Side-chain swaps in a minibinder against VapC

An isoleucine on a helix of the Sphingomonas ribonuclease VapC lay at the heart of the site, touched by three strands of a 91-residue minibinder. Nonpolar residues surrounded it, with charged side chains farther out. All structures and binding effects described here were computed, and none was measured.

Target sequence: MILLDTHVVIWAVIADPHLGEQARAAIRQDRDRRISAMVAWEVAMLARKRRLAFSIPVETWLDRAMIALEARDVPVSREIAQEAGGLPDDVHGDPGDRIMVATARQTGAMLITADRKILAYAAAGHLNAIDARA

Starting binder sequence: QEPLEAEPEPEGDGFKHRLRVGKDELTVTLTLDEEGRPHVKPDPEELSPEQKKIFRRYKELVRDLFPDAPVTFEGGDEEEEEEERRRRRRQ

Predicted starting complex, target first:
């Protein structure tokens, strides 16, 4: 089971070379691909801020992304939200980062991310993660 | 091996990648259809030997990310497109 963060979803869908070979191999090898509902929020925000520009509605792009990646949506449950608020030790991150970490912990998924704070938190033993750029 | 660099930007209902390896450059457009199938089109349609090398590296990246989806490559190398169709039929 792998969990894809927002940048990884975007990089995979647009076939961006910034997605590293180890991350691509992990995506190819694991057919149980999960995408948090938080990704939809972040993509909508990037589109609103014109950091992503689509000629199609964001909802349509997200639907196509889920199909292309053969991924399943993971809702932000009350249990995930509670764990995100109460994560152990000194995790530094906004609510989105904390929800992503809590989702990976609750599902037991390997998180694919380029976020250095999350990768440091994983190296400290708090979740399993792969560097999306490696 | 020199890194494959890219500068992506939205183009219509897809993305245009300005791909670069050293001093050599190739622009490609990638789109996803409603079935999530990638369609890749180089610009220009006729490629130099150096541009063909860039395109082959990009094709491998696309195939890594979409291993089970039929990938459409318009223009470029027709022999490689036919070989890909044969490979899919064997699966």
């Amino acid at each position: 089971m792998i969990l894809l963060d927002t940048h990884v979803v975007i990089w995979a869908v647009i076939a961006d070379p910034h997605l590293g070979e180890q991350a691509r191999a992990a995506i190819r090898q694991d057919r149980d691909r999960r995408i948090s509902a938080m990704v939809a929020w972040e993509v909508a925000m990037l589109a609103r801020k014109r950091r992503l520009a689509f000629s199609i509605p964001v909802e349509t792009w997200l639907d196509r992304a889920m199909i292309a990646l053969e991924a399943r949506d993971v809702p932000v449950s009350r249990e995930i939200a509670q764990e995100a608020g109460g994560l152990p030790d000194d995790v530094h991150g906004d609510p989105g980062d904390r929800i992503m970490v809590a989702t990976a912990r609750q599902t037991g998924a390997m998180l694919i991310t380029a976020d250095r704070k999350i990768l440091a938190y994983a190296a400290a033993g708090h979740l399993n993660a792969i560097d999306a750029r490696a | 091996q020199e890194p494959l660099e890219a500068e992506p930007e939205p183009e219509g209902d897809g993305f245009k990648h300005r791909l670069r390896v050293g001093k050599d450059e190739l622009t490609v457009t990638l789109t996803l259809d409603e079935e999530g199938r990638p369609h890749v089109k180089p610009d220009p349609e006729e490629l130099s030997p150096e541009q063909k090398k860039i395109f082959r590296r990009y094709k491998e990246l696309v195939r890594d990310l979409f291993p089970d989806a039929p990938v459409t490559f318009e223009g470029g190398d027709e022999e490689e497109e036919e070989e890909e169709r044969r490979r899919r039929r064997r699966q």

Every swap was made in the binder, and each design was built from and compared with the best design so far.

(1) Swapping aspartate 33 to asparagine and glutamate 35 to glutamine decreased predicted affinity. No reliable pose emerged. The two acids, in the third strand and the following loop, had only grazed target Arg64 and Ile67, respectively. Losing negative charge near the arginine may have mattered, but such faint contacts explained little.

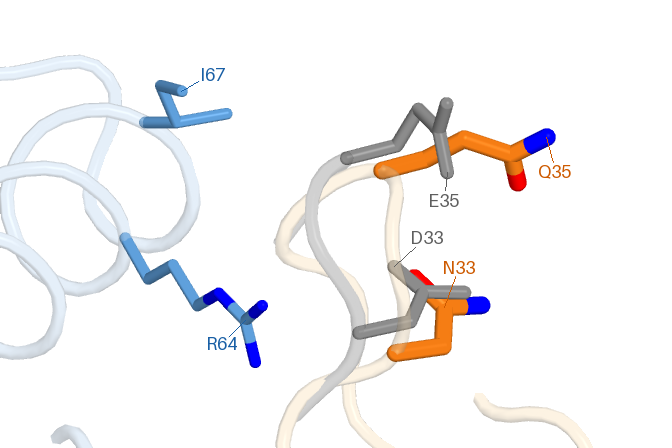
Aspartate 33 to asparagine and glutamate 35 to glutamine near target Arg64 and Ile67, with old side chains gray, new ones orange and target residues blue. The close-ups each come from a single predicted structure, whose polar contacts are dashed; the text counts only contacts that most of the models share.

(2) Predicted affinity decreased with glycine 12 to serine and tyrosine 58 to leucine. The binder's placement was uncertain. The backbone of loop residue Gly12 had hydrogen-bonded to target Ser55, while Tyr58, in the first helix, had rested on target Ala15. Either a less flexible loop or the missing ring could have been responsible.

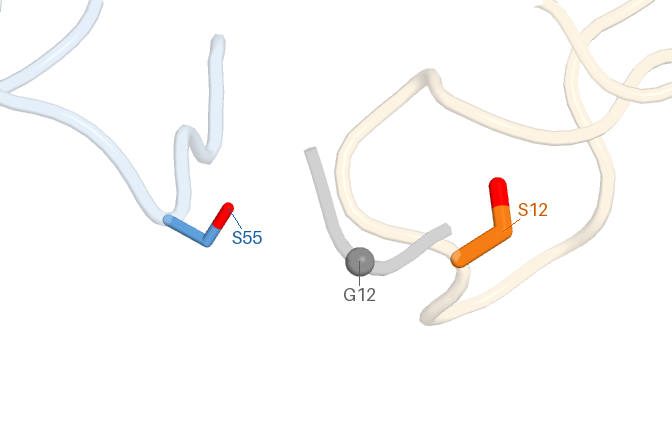
Glycine 12 to serine, overlaid on the earlier pose beside target Ser55.

(3) Alanine 6 to serine and alanine 69 to arginine increased predicted affinity, and both were kept. In the first strand, Ser6 retained alanine's contact with target Pro17 and added a hydrogen bond to target Asp16. Loop position 69, previously without a steady partner, now formed a salt bridge with target Glu70 and hydrogen bonds to the backbone of target Ile67 and Ala68. Binder Asp68 also ceased to crowd the like-charged Glu70. Both swaps supplied donors to nearby oxygens, so neither could be credited alone.

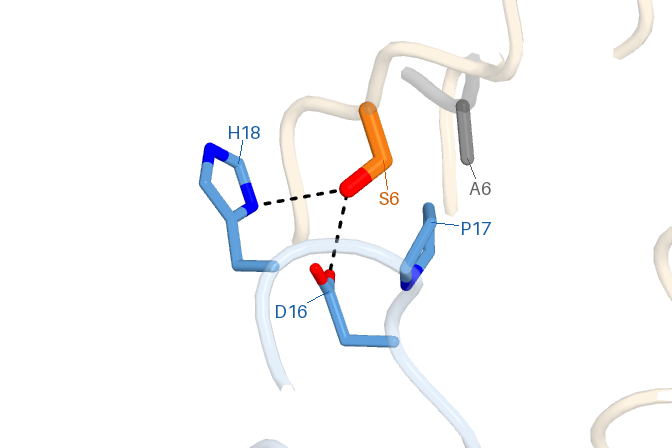
Alanine 6 to serine beside target Asp16, Pro17 and His18.

(4) Leucine 32 to proline and glutamate 35 to leucine sharply decreased predicted affinity. The complex could not be modelled with confidence. Leu32, in the third strand, had lain against target Val13, Arg64, Ala65 and Ala68 and made a backbone hydrogen bond to Arg64. Proline lacks an amide hydrogen and distorts strands, making it a likelier cause than the peripheral swap at 35.

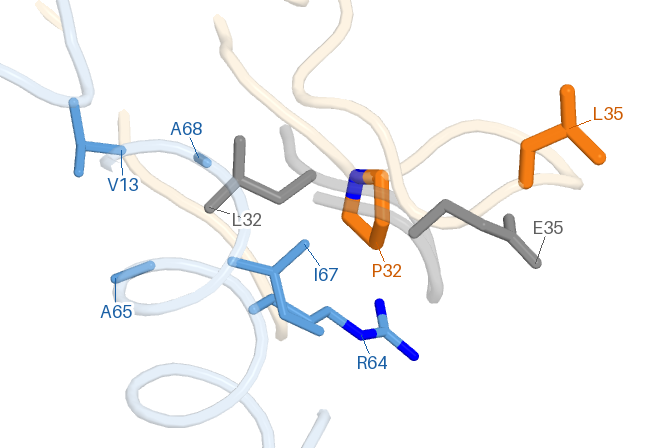
Leucine 32 to proline and glutamate 35 to leucine, overlaid on the earlier pose near target Val13, Arg64, Ala65, Ile67 and Ala68.

(5) With aspartate 13 to serine and arginine 69 to leucine, predicted affinity decreased. Loop residue Ser13 still touched target Ile56 but lost the backbone hydrogen bond to target Ser55. Leu69 merely brushed target Ala68 and could replace neither arginine's salt bridge nor its hydrogen bonds. These polar losses probably outweighed new packing on target Leu52 and Ala53.

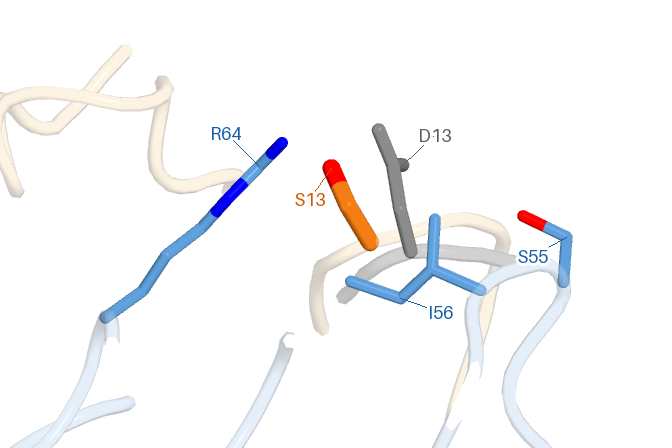
Aspartate 13 to serine near target Ser55, Ile56 and Arg64.

(6) Aspartate 13 to histidine, phenylalanine 15 to leucine, leucine 61 to glutamine and arginine 69 to phenylalanine produced a large decrease in predicted affinity. No dependable pose remained. Phe15, in the second strand, had filled a hydrophobic patch of target Ile10, Ile14, Phe54 and Trp61, and helical Leu61 had covered target Pro17. Smaller or more polar replacements may have weakened that packing, while the other swaps put the bonds to target Ser55 and Glu70 at risk.

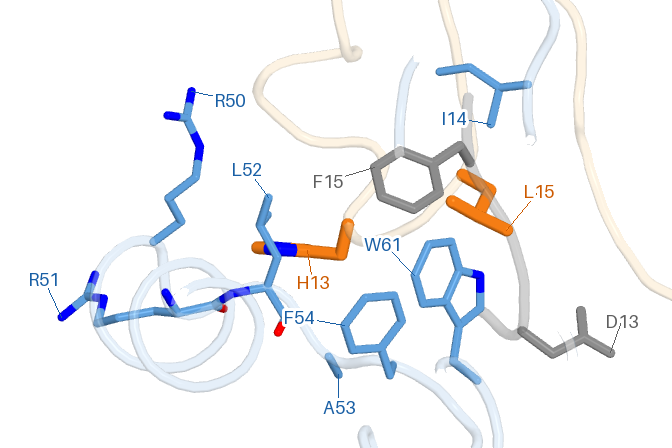
Phenylalanine 15 to leucine and aspartate 13 to histidine, overlaid on the earlier pose near target Ile14, Ala53, Phe54 and Trp61.

(7) Predicted affinity decreased steeply after glutamate 9 to asparagine and glutamate 34 to leucine. The binding geometry was unresolved. Glu9, in the first strand, had only skimmed target Leu52, as loop residue Glu34 had target Arg64 and Ile67. These contacts did not account for so large an effect.

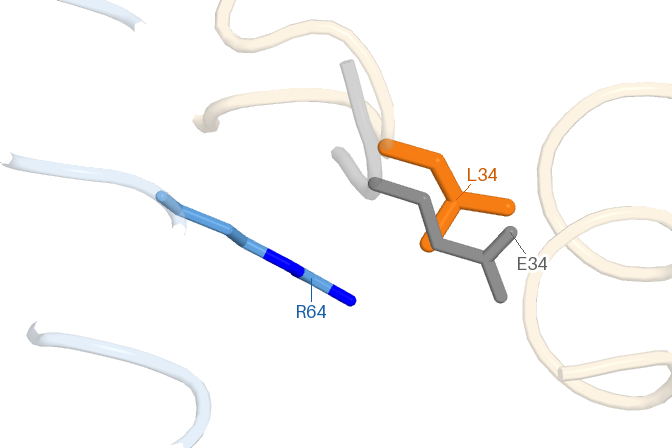
Glutamate 34 to leucine near target Arg64.

(8) Leucine 19 to phenylalanine and leucine 65 to tryptophan decreased predicted affinity. Position 19, in the second strand, stayed on target Pro17. In the first helix, Trp65 kept leucine's contacts with target Ala12, Ala15, Leu19 and Arg24, reached Ile27 and Arg28, and hydrogen-bonded to the Ala12 backbone. However, binder Asp64 lost its salt bridge to target Arg28, suggesting that the added bulk disturbed a useful charge pair.

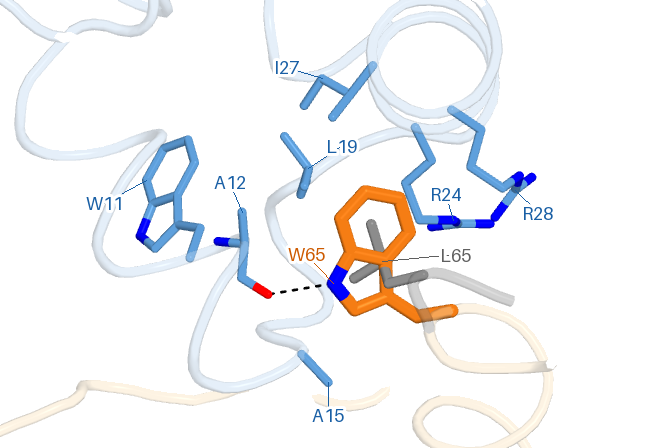
Leucine 65 to tryptophan among target Ala12, Ala15, Leu19, Arg24, Ile27 and Arg28.

(9) A decrease in predicted affinity followed glycine 36 to valine and tyrosine 58 to aspartate. Val36, in the fourth strand, pressed on target Arg64, Ile67 and Ala68, which glycine had hardly reached. Asp58 made no lasting contact, whereas tyrosine had covered target Ile14 and Ala15 and hydrogen-bonded to the Ile14 backbone. A short acid probably suited that nonpolar surface poorly, though valine may also have crowded its neighbours.

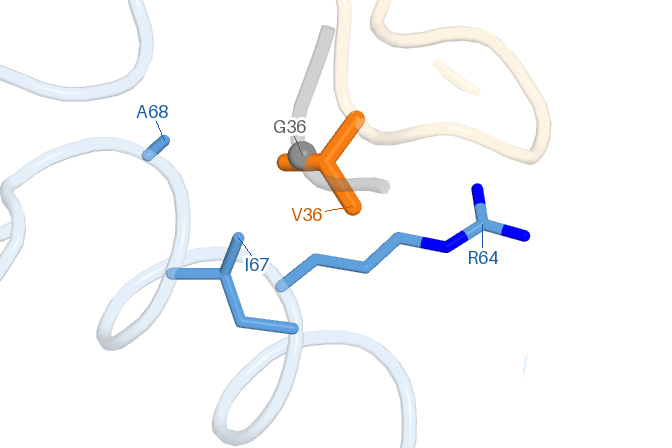
Glycine 36 to valine against target Arg64, Ile67 and Ala68.

(10) Histidine 17 to leucine and proline 42 to serine greatly increased predicted affinity, and this design became the best so far. In the second strand, Leu17 kept the packing on target Ile14 but gave up histidine's hydrogen bonds to target Asp16 and the Ile14 backbone. Position 42, in the fourth strand, had no steady target contact either way. Leucine may have been easier to bury, or serine may have eased the fold; the contacts alone did not explain the gain.

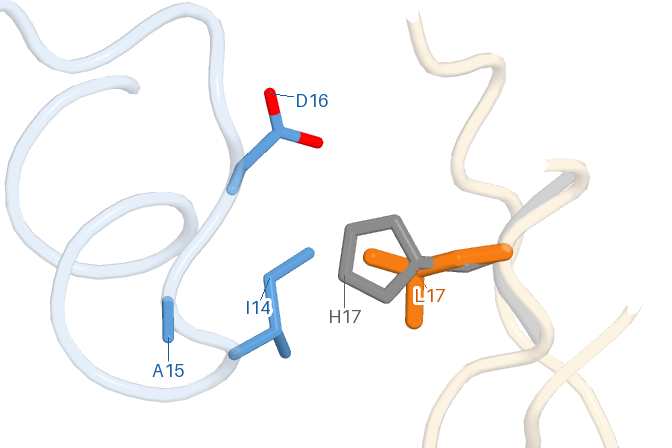
Histidine 17 to leucine beside target Ile14, Ala15 and Asp16.

(11) Leucine 17 to tryptophan, glycine 36 to tyrosine, valine 62 to methionine and leucine 65 to tryptophan markedly decreased predicted affinity. No trustworthy pose was obtained. The original residues had faced target Ile14, Arg64, Ala15 and Ala12, respectively. All four replacements were larger, so overfilling was a plausible cause.

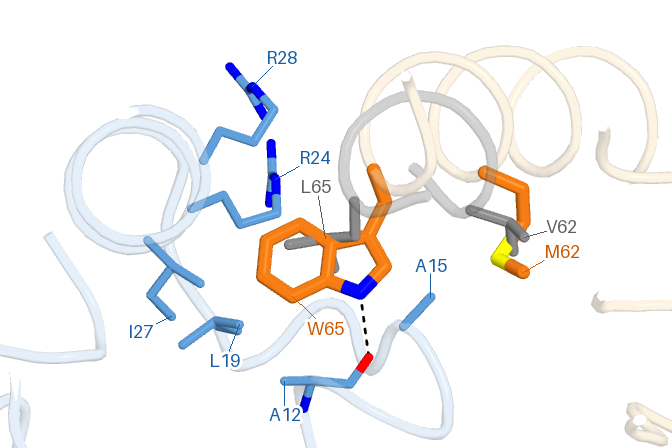
Leucine 65 to tryptophan and valine 62 to methionine near target Ala12, Ala15, Leu19 and Arg24.

(12) Predicted affinity increased with proline 8 to tyrosine, leucine 30 to valine, glutamate 35 to lysine and aspartate 64 to glutamate, and all four were carried forward. Where proline had touched only target Ile14, Tyr8 in the first strand also reached Ile10 and Trp11 and hydrogen-bonded to His7. Val30 stayed on target Ile14, and Lys35 remained peripheral. The longer Glu64 preserved salt bridges to target Arg24 and Arg28 and added packing on Arg24. Broader coverage may have helped, but no swap was isolated.

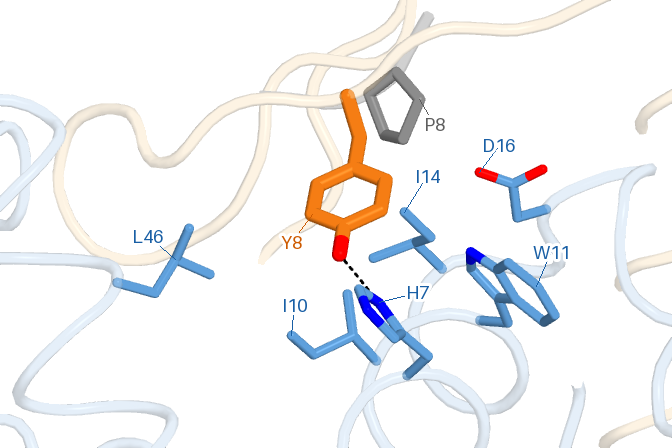
Proline 8 to tyrosine among target His7, Ile10, Trp11 and Ile14.

(13) Tyrosine 8 to serine and valine 30 to phenylalanine left predicted affinity about the same, and neither was adopted. Ser8 lost the ring's packing and hydrogen bond, while Phe30, in the third strand, added target Val13 to its Ile14 contact. Either the effects cancelled or both were small.

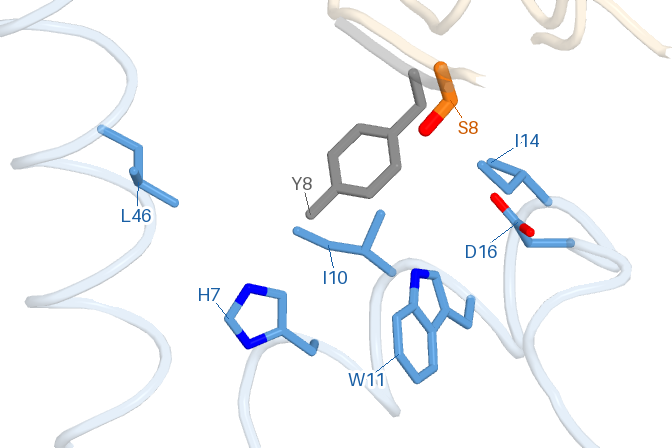
Tyrosine 8 to serine near target His7, Ile10, Trp11 and Ile14.

(14) Predicted affinity scarcely changed with glutamate 45 to serine and aspartate 68 to asparagine, which were set aside. Loop position 45 had no stable partner before or after. Asp68 had by now retained only a glancing contact with target Arg31, so its charge probably mattered little.

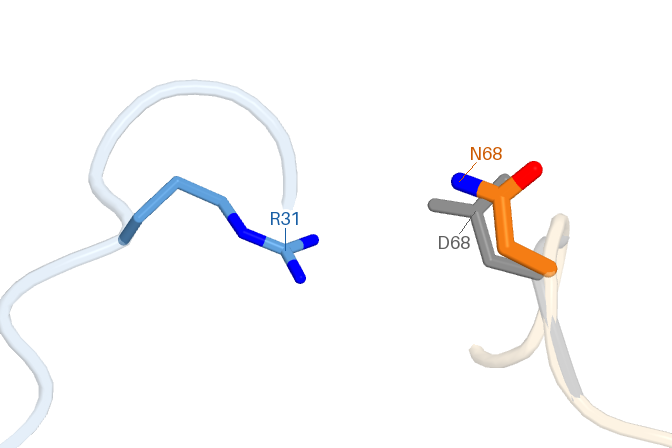
Aspartate 68 to asparagine near target Arg31.

(15) Glutamate 7 to arginine and arginine 87 to tyrosine made no appreciable difference to predicted affinity and were not kept. Neither position, in the first strand and second helix respectively, engaged the target with either side chain, consistent with this tolerance.

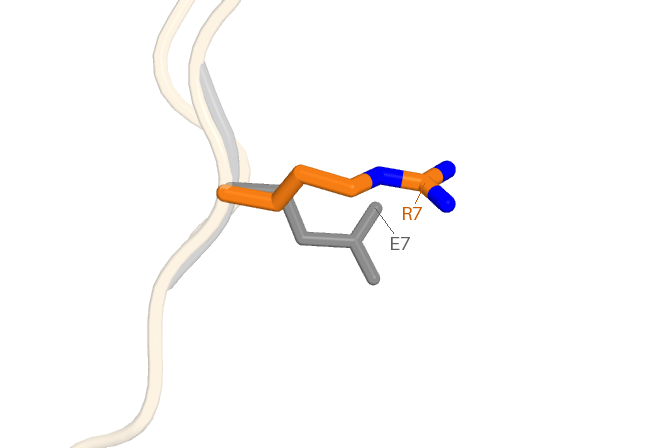
Glutamate 7 to arginine, with no target residue close enough to be drawn.

(16) Combining glutamate 7 to arginine with tyrosine 8 to serine left predicted affinity essentially level, and the best design so far stood. Arg7 again found no partner, and Ser8 only grazed target Ile14 and Asp16. With no added ring at 30 to compensate, this suggested that Tyr8 was dispensable despite its extensive contacts.

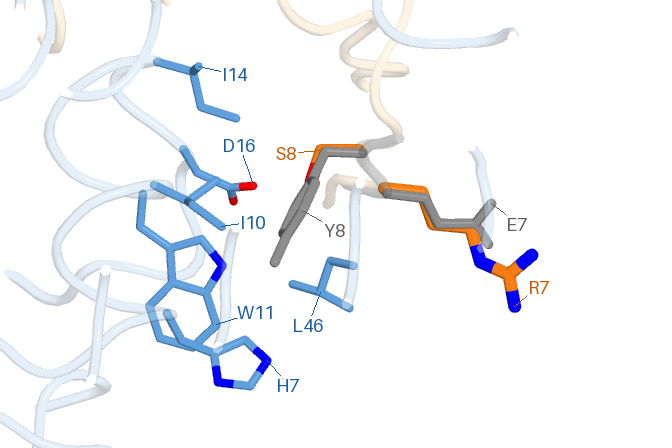
Tyrosine 8 to serine and glutamate 7 to arginine, with target His7, Ile10, Trp11 and Ile14.

(17) Tyrosine 8 to isoleucine, leucine 32 to phenylalanine, glutamate 64 to aspartate and arginine 69 to alanine decreased predicted affinity. Ile8 touched only target Ile14, and Asp64 kept both salt bridges but packed less. Phe32 lost the contacts with target Arg64 and Ala65, including the backbone hydrogen bond, and Ala69 lost all of arginine's interactions. Since position 8 had tolerated serine, the losses at 32 and 69 seemed likelier causes.

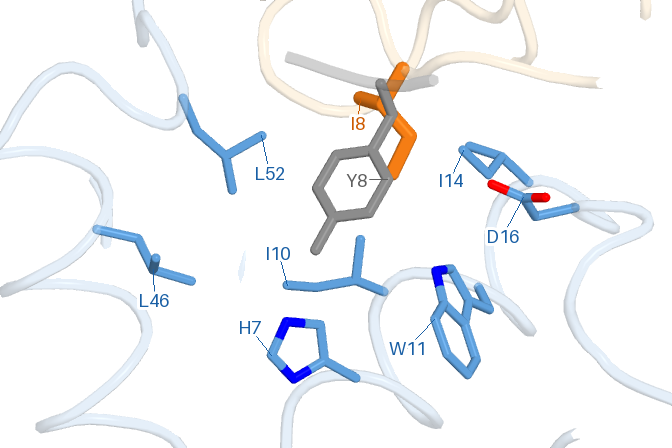
Tyrosine 8 to isoleucine near target His7, Ile10, Trp11 and Ile14.

(18) Serine 6 to asparagine, phenylalanine 15 to leucine, glycine 36 to alanine and tyrosine 58 to asparagine strongly decreased predicted affinity. Asn6 lost serine's hydrogen bonds to target Asp16 and His18. Leu15 gained target Phe54 but relinquished Ile10 and Leu46, and Asn58 left target Ile14 and only brushed Ala15. Added packing by Ala36 on target Arg64, Ile67 and Ala68 apparently could not offset these losses around the central patch.

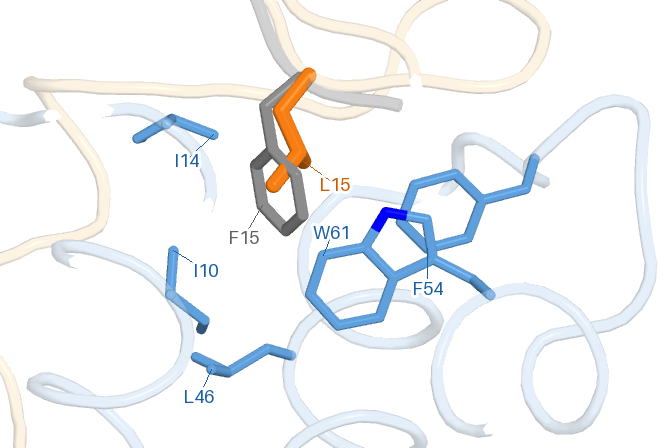
Phenylalanine 15 to leucine among target Ile10, Ile14, Leu46, Phe54 and Trp61.

Design 12 was the best overall, incorporating the swaps from designs 3 and 10. Its interface was modelled confidently, and its predicted affinity was far above that of the starting binder.

Final binder sequence: QEPLESEYEPEGDGFKLRLRVGKDELTVTVTLDEKGRPHVKSDPEELSPEQKKIFRRYKELVRELFPDRPVTFEGGDEEEEEEERRRRRRQ

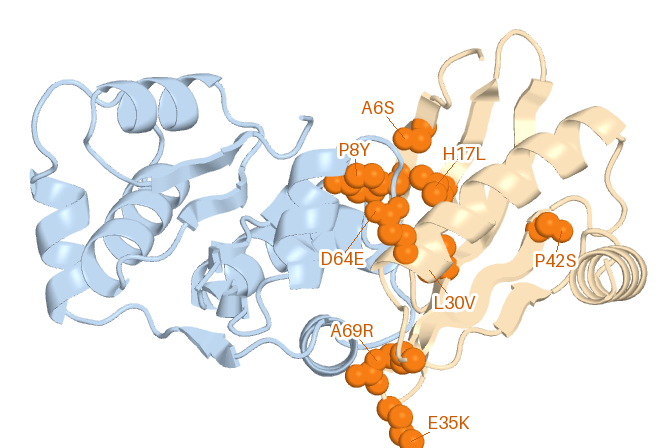
The final complex, with the target pale blue, the binder pale orange and side chains that differ from the start as orange spheres.

Although swaps were always tested in groups, the predictions favored close-fitting nonpolar cover of the target surface around Ile14 and Ala15. Aromatic binder residues Phe15 and Tyr58 supplied it, supported by leucines at 32, 61 and 65. Leucine at 17, together with serine at 42, accompanied the largest gain. At the rim, the predictions favored a small hydrogen-bond donor at 6 for target Asp16 and His18, an acid at 64 for target Arg24 and Arg28, and arginine at 69 for target Glu70. They also favored retaining binder Gly12 and Asp13 against target Ser55.

Binder positions 7, 8, 30, 45, 68 and 87 tolerated some change. The predictions weighed against designs that removed the ring at 15 or 58, placed proline or phenylalanine at 32, enlarged Gly36, introduced tryptophan at 65, replaced Arg69 or neutralized the acids at 33 and 34.